Mutating a nanobody against ribosomal protein uL13

The target is large ribosomal subunit protein uL13 from Methanosarcina acetivorans.

Target sequence: MLKMTVIDAKGLILGRLASSVAKQLLSGDEKVYIINAEQAIISGSRAATLREYRETRERGATEFGPYFPKRPDRILKRTIRGMLPYKRARGRDAMSRLKVYVGVPYELKGAETVTIPDADMRLLSSSRYVELGEVSQKMGSKF

Starting nanobody, numbered sequentially along the chain: EVQLVESGGGVVQPGGSLRLSCVASRITLSFLNIAWYRQTPGNQRDWLATIAQEGFPMYADSVKGRFTVSRDNAKNTVYLQMNSLRPEDTALYYCRDSFFEYWGQGTLVTVSS

This is the structural model for those sequences.
């Protein structure tokens, strides 16, 4: 039987969240659901972060092909994919067990959620951060 | 345009150590996931390790315990410390931005007596 884990991304540092989920997906066979992706956070200056994402999006068609993710759930999922050997069967299998959502989908409402203590924003050395949802909106996403 | 530049490759005896560097230009590594890959002739690039902004490092089983990835955000650099090197570690080593898929040009590591 595949185990199931629901992770609430609210207030979790994006990079730490992604690396923890990637490690969990590689070490087992459980399904992982991440909710509230828009409430994951990116540490650092808000203005610098928004500028870097906007500039990178503007280069997208020329340097990344026709597709650059703008939705919070797709950005988070792409970040996790980058932590995995996704061109290999093991990495593809891991990604197939991952689902990421904006907000809380109806089928997961009321589900027991877990957090990742090592990813908690309280561990930031600076009080500067921006939510992934705001980055996504500034890139033009209507989620 | 964004460039990733690897350096630190060379020739080393079995059991030796090397530290590779990946320096980014025109984009801040503190915001990106950086992965190390290696490639031998005729084969696909093999993932070795990944580190994200304030994230935990991840390693392939084949190098776990021997390789350490780290980052220095002030220098916009990611390092791959390779210890206990073996002849099968001989390859062209690449760093890669896993989110935007930029690749470096590679640095050669040769492990031979």
């Amino acid at each position: 039987m595949l185990k199931m884990t629901v992770i609430d991304a609210k207030g979790l540092i994006l990079g730490r969240l992604a690396s923890s989920v990637a490690k969990q997906l590689l070490s087992g066979d459980e399904k992982v659901y991440i909710i509230n992706a828009e409430q994951a956070i990116i540490s650092g200056s808000r203005a610098a972060t928004l500028r870097e994402y906007r500039e990178t999006r503007e280069r997208g068609a020329t340097e990344f092909g026709p597709y650059f993710p703008k939705r919070p759930d797709r950005i988070l999922k792409r970040t996790i994919r980058g932590m995995l050997p996704y061109k290999r069967a093991r990495g593809r299998d891991a990604m197939s067990r991952l689902k990421v959502y904006v907000g809380v989908p109806y089928e997961l409402k009321g589900a027991e959620t877990v957090t990742i203590p090592d990813a908690d924003m309280r561990l930031l050395s600076s009080s500067r951060y921006v939510e992934l949802g705001e980055v996504s909106q500034k890139m033009g996403s209507k989620f | 345009e964004v460039q990733l530049v690897e350096s630190g490759g060379g020739v080393v005896q079995p059991g030796g150590s090397l530290r590779l560097s990946c320096v980014a230009s025109r984009i801040t590594l503190s915001f990106l996931n950086i992965a190390w890959y290696r490639q031998t002739p005729g084969n696909q690039r093999d993932w070795l390790a990944t580190i994200a902004q304030e994230g935990f490092p991840m390693y392939a089983d084949s190098v776990k315990g021997r390789f350490t990835v780290s980052r220095d955000n002030a220098k916009n650099t990611v390092y791959l410390q390779m210890n206990s090197l073996r002849p099968e570690d001989t390859a062209l080593y690449y760093c890669r931005d896993s989110f935007f898929e930029y690749w470096g040009q590679g640095t050669l590591v040769t492990v031979s007596s």

All structures and binding outcomes here are computed predictions, not measurements.

Round 1 changes the binder's G to K at position 55, in CDR2, where glycine grazes target G15, R16 and S19. On its own, the mutation is predicted to strongly disfavor binding. The variant has no reliable pose, perhaps because a side chain cannot fit here.

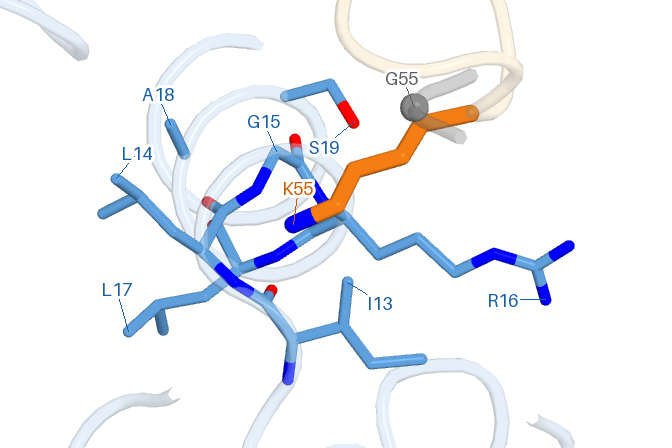
G to K at position 55, overlaid on the earlier pose, with the old residue gray, the new orange, and target residues including G15, R16 and S19 blue. Only one of the repeated predictions is pictured each time, with dashes for its possible hydrogen bonds; some don't hold up in repeat predictions, and the text doesn't count them.

Round 2 changes S to A at position 98, in CDR3. Serine rests against target G82 and hydrogen-bonds to its backbone. The predicted result is a gain in binding, so this becomes the working design. Alanine keeps the packing without the bond, suggesting that the hydroxyl does not repay the cost of shedding water.

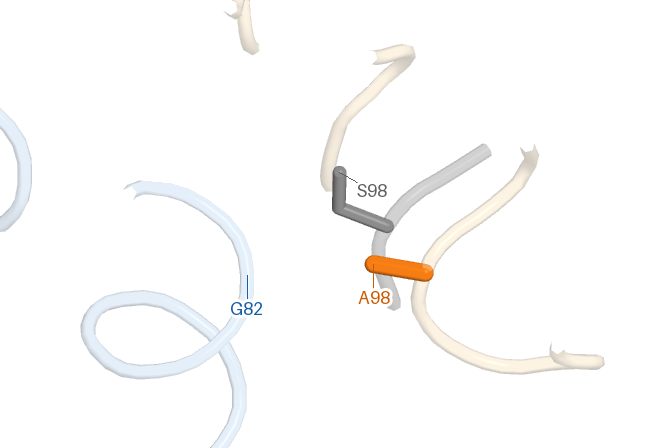
S to A at position 98, beside target G82.

Round 3 changes M to N at position 58, in CDR2, where methionine lies against helical target residues A22 and K23. Predicted binding trails far behind the working design. No dependable pose emerges; short, polar asparagine probably cannot replace methionine's nonpolar packing.

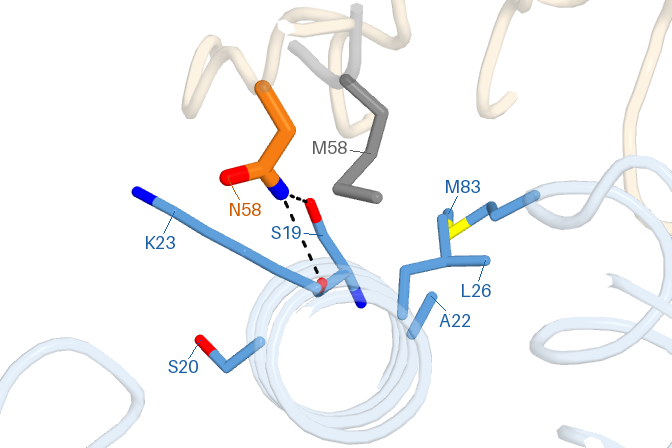
M to N at position 58, near target A22, K23 and M83.

Round 4 changes F to Y at position 31, in CDR1, where phenylalanine contacts target Y53. The prediction: essentially no change in binding, so F stays. Tyrosine touches target T49, E52 and Y53 while hydrogen bonds rearrange elsewhere. Its hydroxyl seems tolerated but unnecessary.

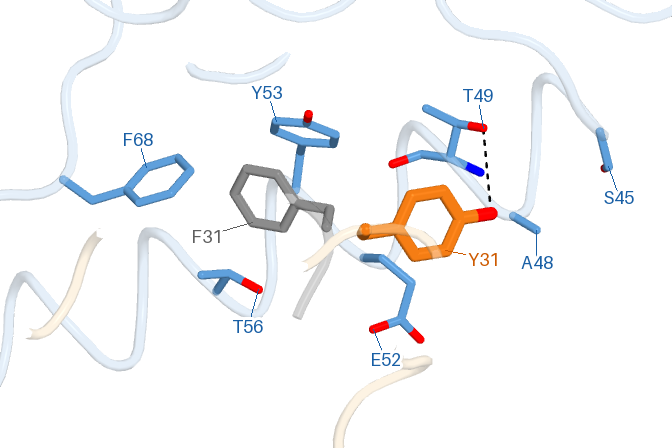
F to Y at position 31, near target T49, E52 and Y53.

Round 5 changes F to M at position 99, in CDR3, where the ring meets target F68 and R78. Binding after this mutation is predicted to improve, and it is kept. Methionine retains both contacts and adds target I75 and T79, so a flexible chain may fit this hollow better than a rigid ring. Binder W47 also gains packing against target M83 and L84, and binder T50 bonds to the target's G82 backbone, although binder N33 and E101 lose hydrogen bonds.

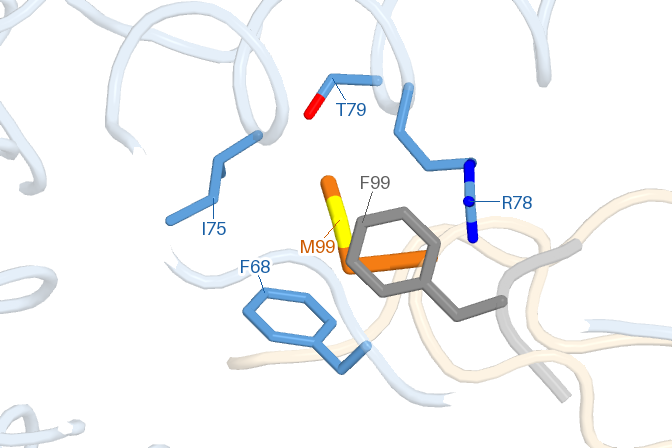
F to M at position 99, among target F68, I75, R78 and T79.

Round 6 changes Q to I at position 53, in CDR2, where glutamine brushes target G15, I42 and S43. The modelled interaction is severely undermined. Isoleucine only skims target G15 and Y53, and binder W47 and T50 lose their new contacts, though hydrogen bonds form elsewhere. The branched side chain may alter how the loop sits.

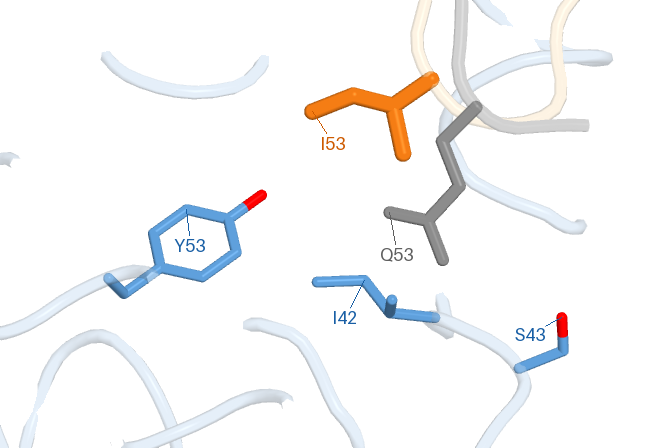
Q to I at position 53, near target I42, S43 and Y53.

Round 7 changes E to D at position 54, in CDR2. Glutamate fits against target I13 and S43, hydrogen-bonding to S43 and, through its own backbone, to target R16. Taken alone, the mutation is predicted to disfavor binding heavily. Aspartate forms a salt bridge with R16, but the pose shifts and the I13 and S43 contacts disappear. Reach apparently matters, since the charge is unchanged.

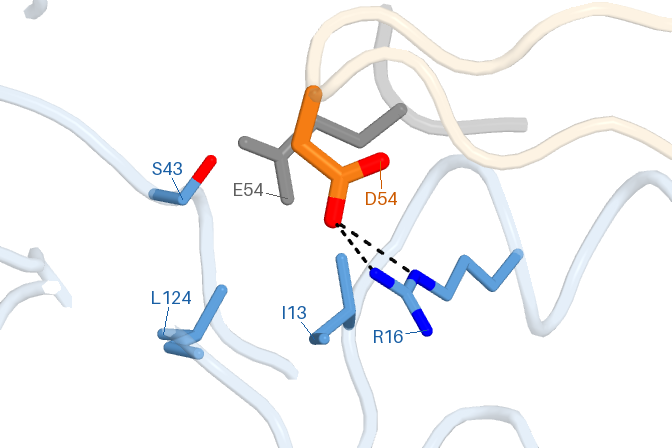
E to D at position 54, near target I13, R16 and S43.

Round 8 changes F to L at position 31, whose ring now contacts target T49, E52 and Y53. The computed result is a loss in binding relative to the working design. Leucine misses T49, and binder D61 and E101 each lose a salt bridge. A flat ring may cover this helix better.

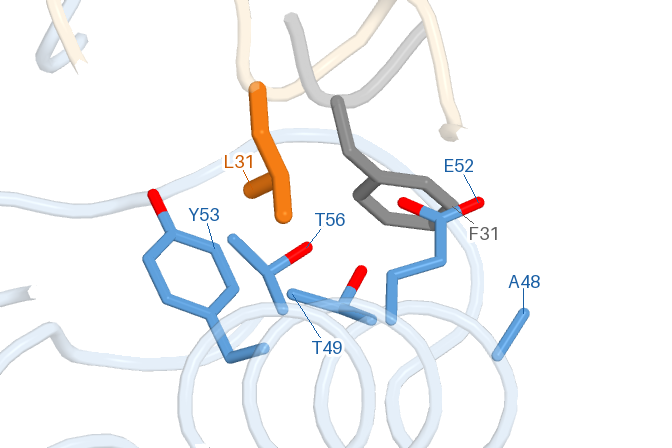
F to L at position 31, near target T49, E52 and Y53.

Round 9 changes G to Y at position 55, still in light contact with target G15, R16 and S19. Predicted binding falls far short of the working design. As with lysine, there is no trustworthy pose, consistent with crowding.

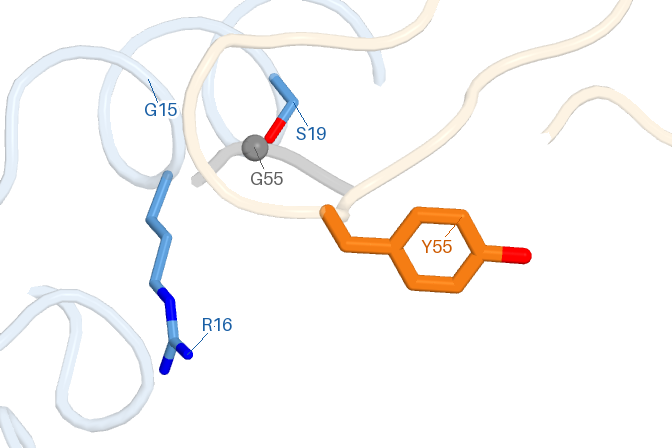
G to Y at position 55, overlaid on the earlier pose beside target G15, R16 and S19.

Round 10 changes E to D at position 101, in CDR3, where glutamate forms salt bridges with target R78 and R81. The prediction: a worse binder. Aspartate loses both bridges and merely grazes target F64 and Y86, probably because it is too short to reach the arginines.

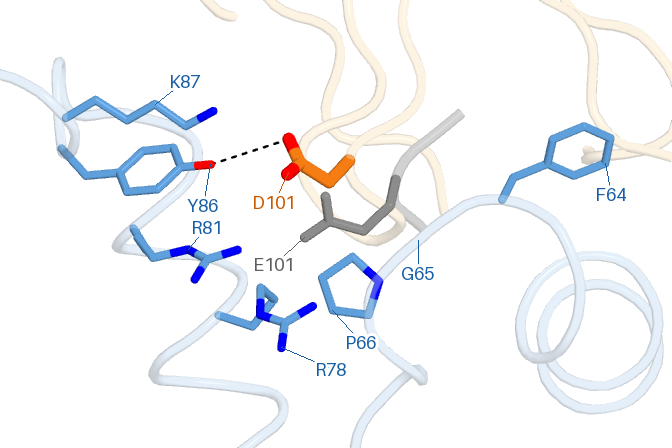
E to D at position 101, near target R78, R81 and Y86.

Round 11 repeats M to N at position 58, where methionine now contacts target S19, A22, K23 and M83. Expected binding is greatly reduced. Again the variant cannot be placed with confidence, supporting a need for nonpolar reach.

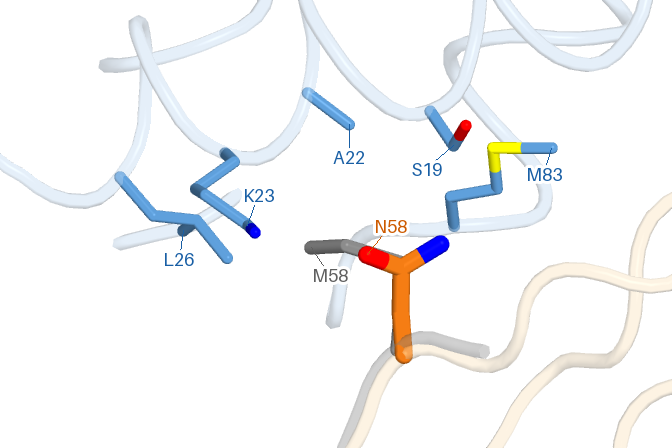
M to N at position 58, overlaid on the earlier pose beside target A22, K23 and M83.

Round 12 changes F to K at position 100, in CDR3, where phenylalanine lies against target Y53, T56 and F68. The modelled interaction is reinforced, and lysine joins the working design. It packs against T56 and hydrogen-bonds to that residue's backbone. Binder E101 trades its bridge to target R78 for a hydrogen bond to target Y86. The new polar contacts may outweigh the lost packing, though the contacts alone do not settle this.

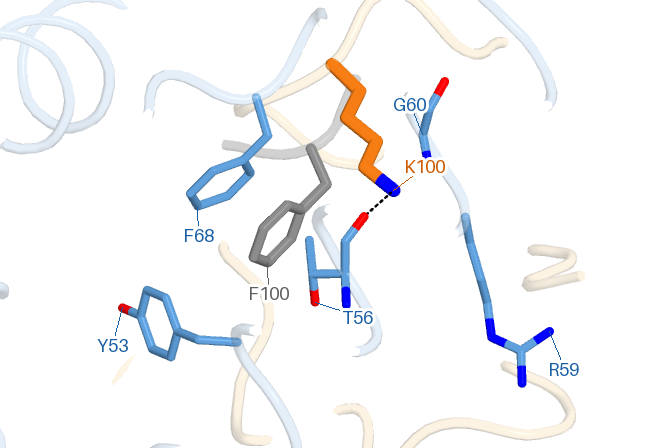
F to K at position 100, near target Y53, T56 and F68.

Round 13 changes F to I at position 31, where the ring now covers target A48, T49 and E52. By itself, this mutation is predicted to disfavor binding. Isoleucine touches target E52 and Y53, as leucine does, again suggesting that branched chains substitute poorly for a ring.

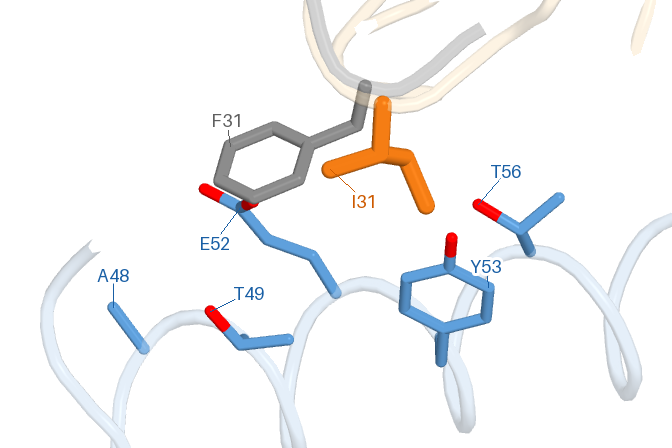
F to I at position 31, near target A48, T49, E52 and Y53.

Round 14 changes T to N at position 50, in CDR2. Threonine nestles against target G82 and M83 and hydrogen-bonds to the G82 backbone. The predicted result is a large loss in binding. Asparagine keeps only the M83 contact, and binder W47 and M58 lose some packing. Its different shape probably disturbs a snug patch.

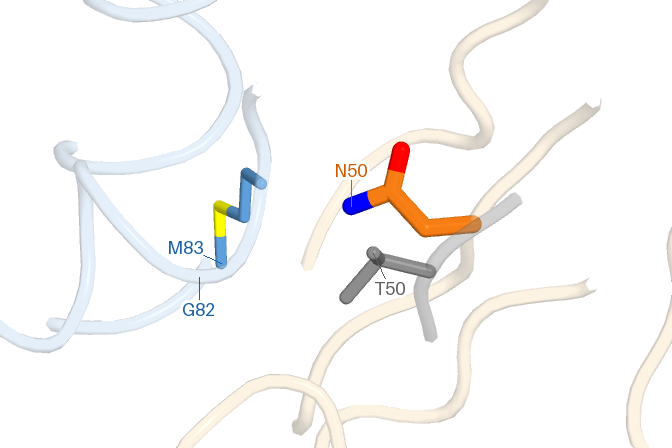
T to N at position 50, beside target G82 and M83.

Round 15 changes F to H at position 31, still against target A48, T49 and E52. Predicted binding resembles that of the working design, which keeps F. Histidine contacts target T49, E52 and Y53 and hydrogen-bonds to E52. Like tyrosine, it suggests that a flat ring matters more than polarity.

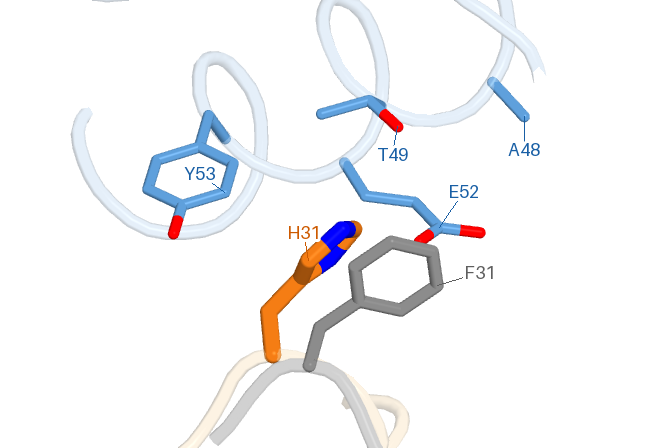
F to H at position 31, near target T49, E52 and Y53.

Round 16 changes T to K at position 50, where threonine contacts target G82 and M83. The modelled interaction is badly weakened. No reliable pose results; a long, charged chain probably fits this tight spot poorly.

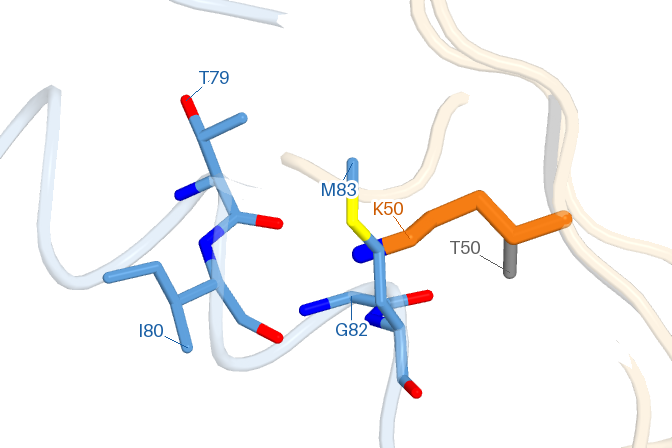
T to K at position 50, overlaid on the earlier pose beside target G82 and M83.

Round 17 changes G to D at position 55, next to target G15, R16 and S19. Expected binding is sharply reduced, and the pose is uncertain. Positive, aromatic and negative replacements fare alike, pointing to limited space or a backbone shape that favors glycine.

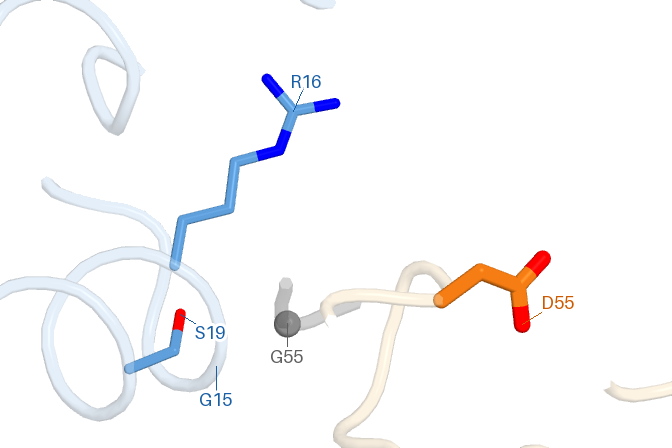
G to D at position 55, overlaid on the earlier pose beside target G15, R16 and S19.

Round 18 changes N to V at position 33, in CDR1, where asparagine lightly touches target T79. The predicted interaction is severely undermined, with no dependable pose. So slight a contact does not explain the loss, although asparagine does hydrogen-bond to the T79 backbone in the starting design.

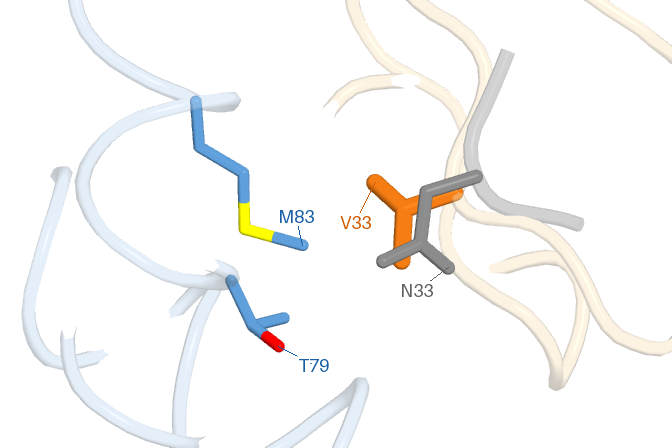
N to V at position 33, near target T79 and M83.

The best design carries S to A at position 98, F to M at position 99 and F to K at position 100. It is predicted to bind far better than the start, with a confidently modelled interface.

Final sequence: EVQLVESGGGVVQPGGSLRLSCVASRITLSFLNIAWYRQTPGNQRDWLATIAQEGFPMYADSVKGRFTVSRDNAKNTVYLQMNSLRPEDTALYYCRDAMKEYWGQGTLVTVSS

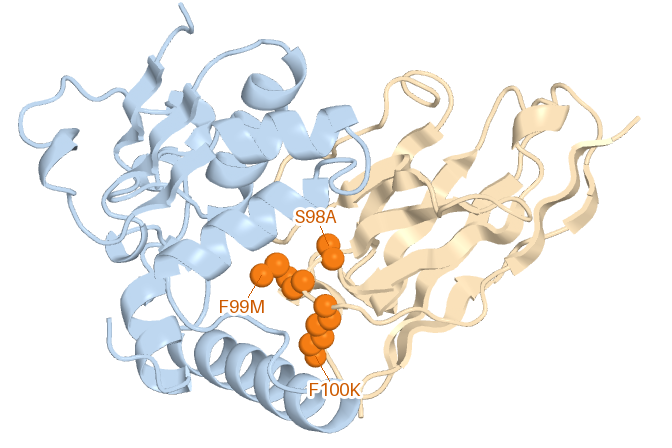
The final complex, with the target pale blue, the binder pale orange and the mutated side chains as orange spheres.

Against this target, the predictions favor a CDR3 with small A98 against target G82, flexible, nonpolar M99 among target F68, I75, R78 and T79, K100 reaching the target's T56 backbone, and E101 pairing with target R81.

In the binder's CDR2, they favor keeping compact T50 against target G82 and M83, Q53, E54 reaching target S43, G55, and long, nonpolar M58 against target A22 and K23. In CDR1, they favor N33 and an aromatic ring at position 31. Binder W47 and F56 also supply packing, and binder D46 and D61 pair with target R88 and R90, but these positions are untested.

The predictions argue against shortening the glutamates at 54 and 101, adding a side chain at 55, enlarging 50, placing a short polar residue at 58, or using branched aliphatic residues at 31, 33 or 53.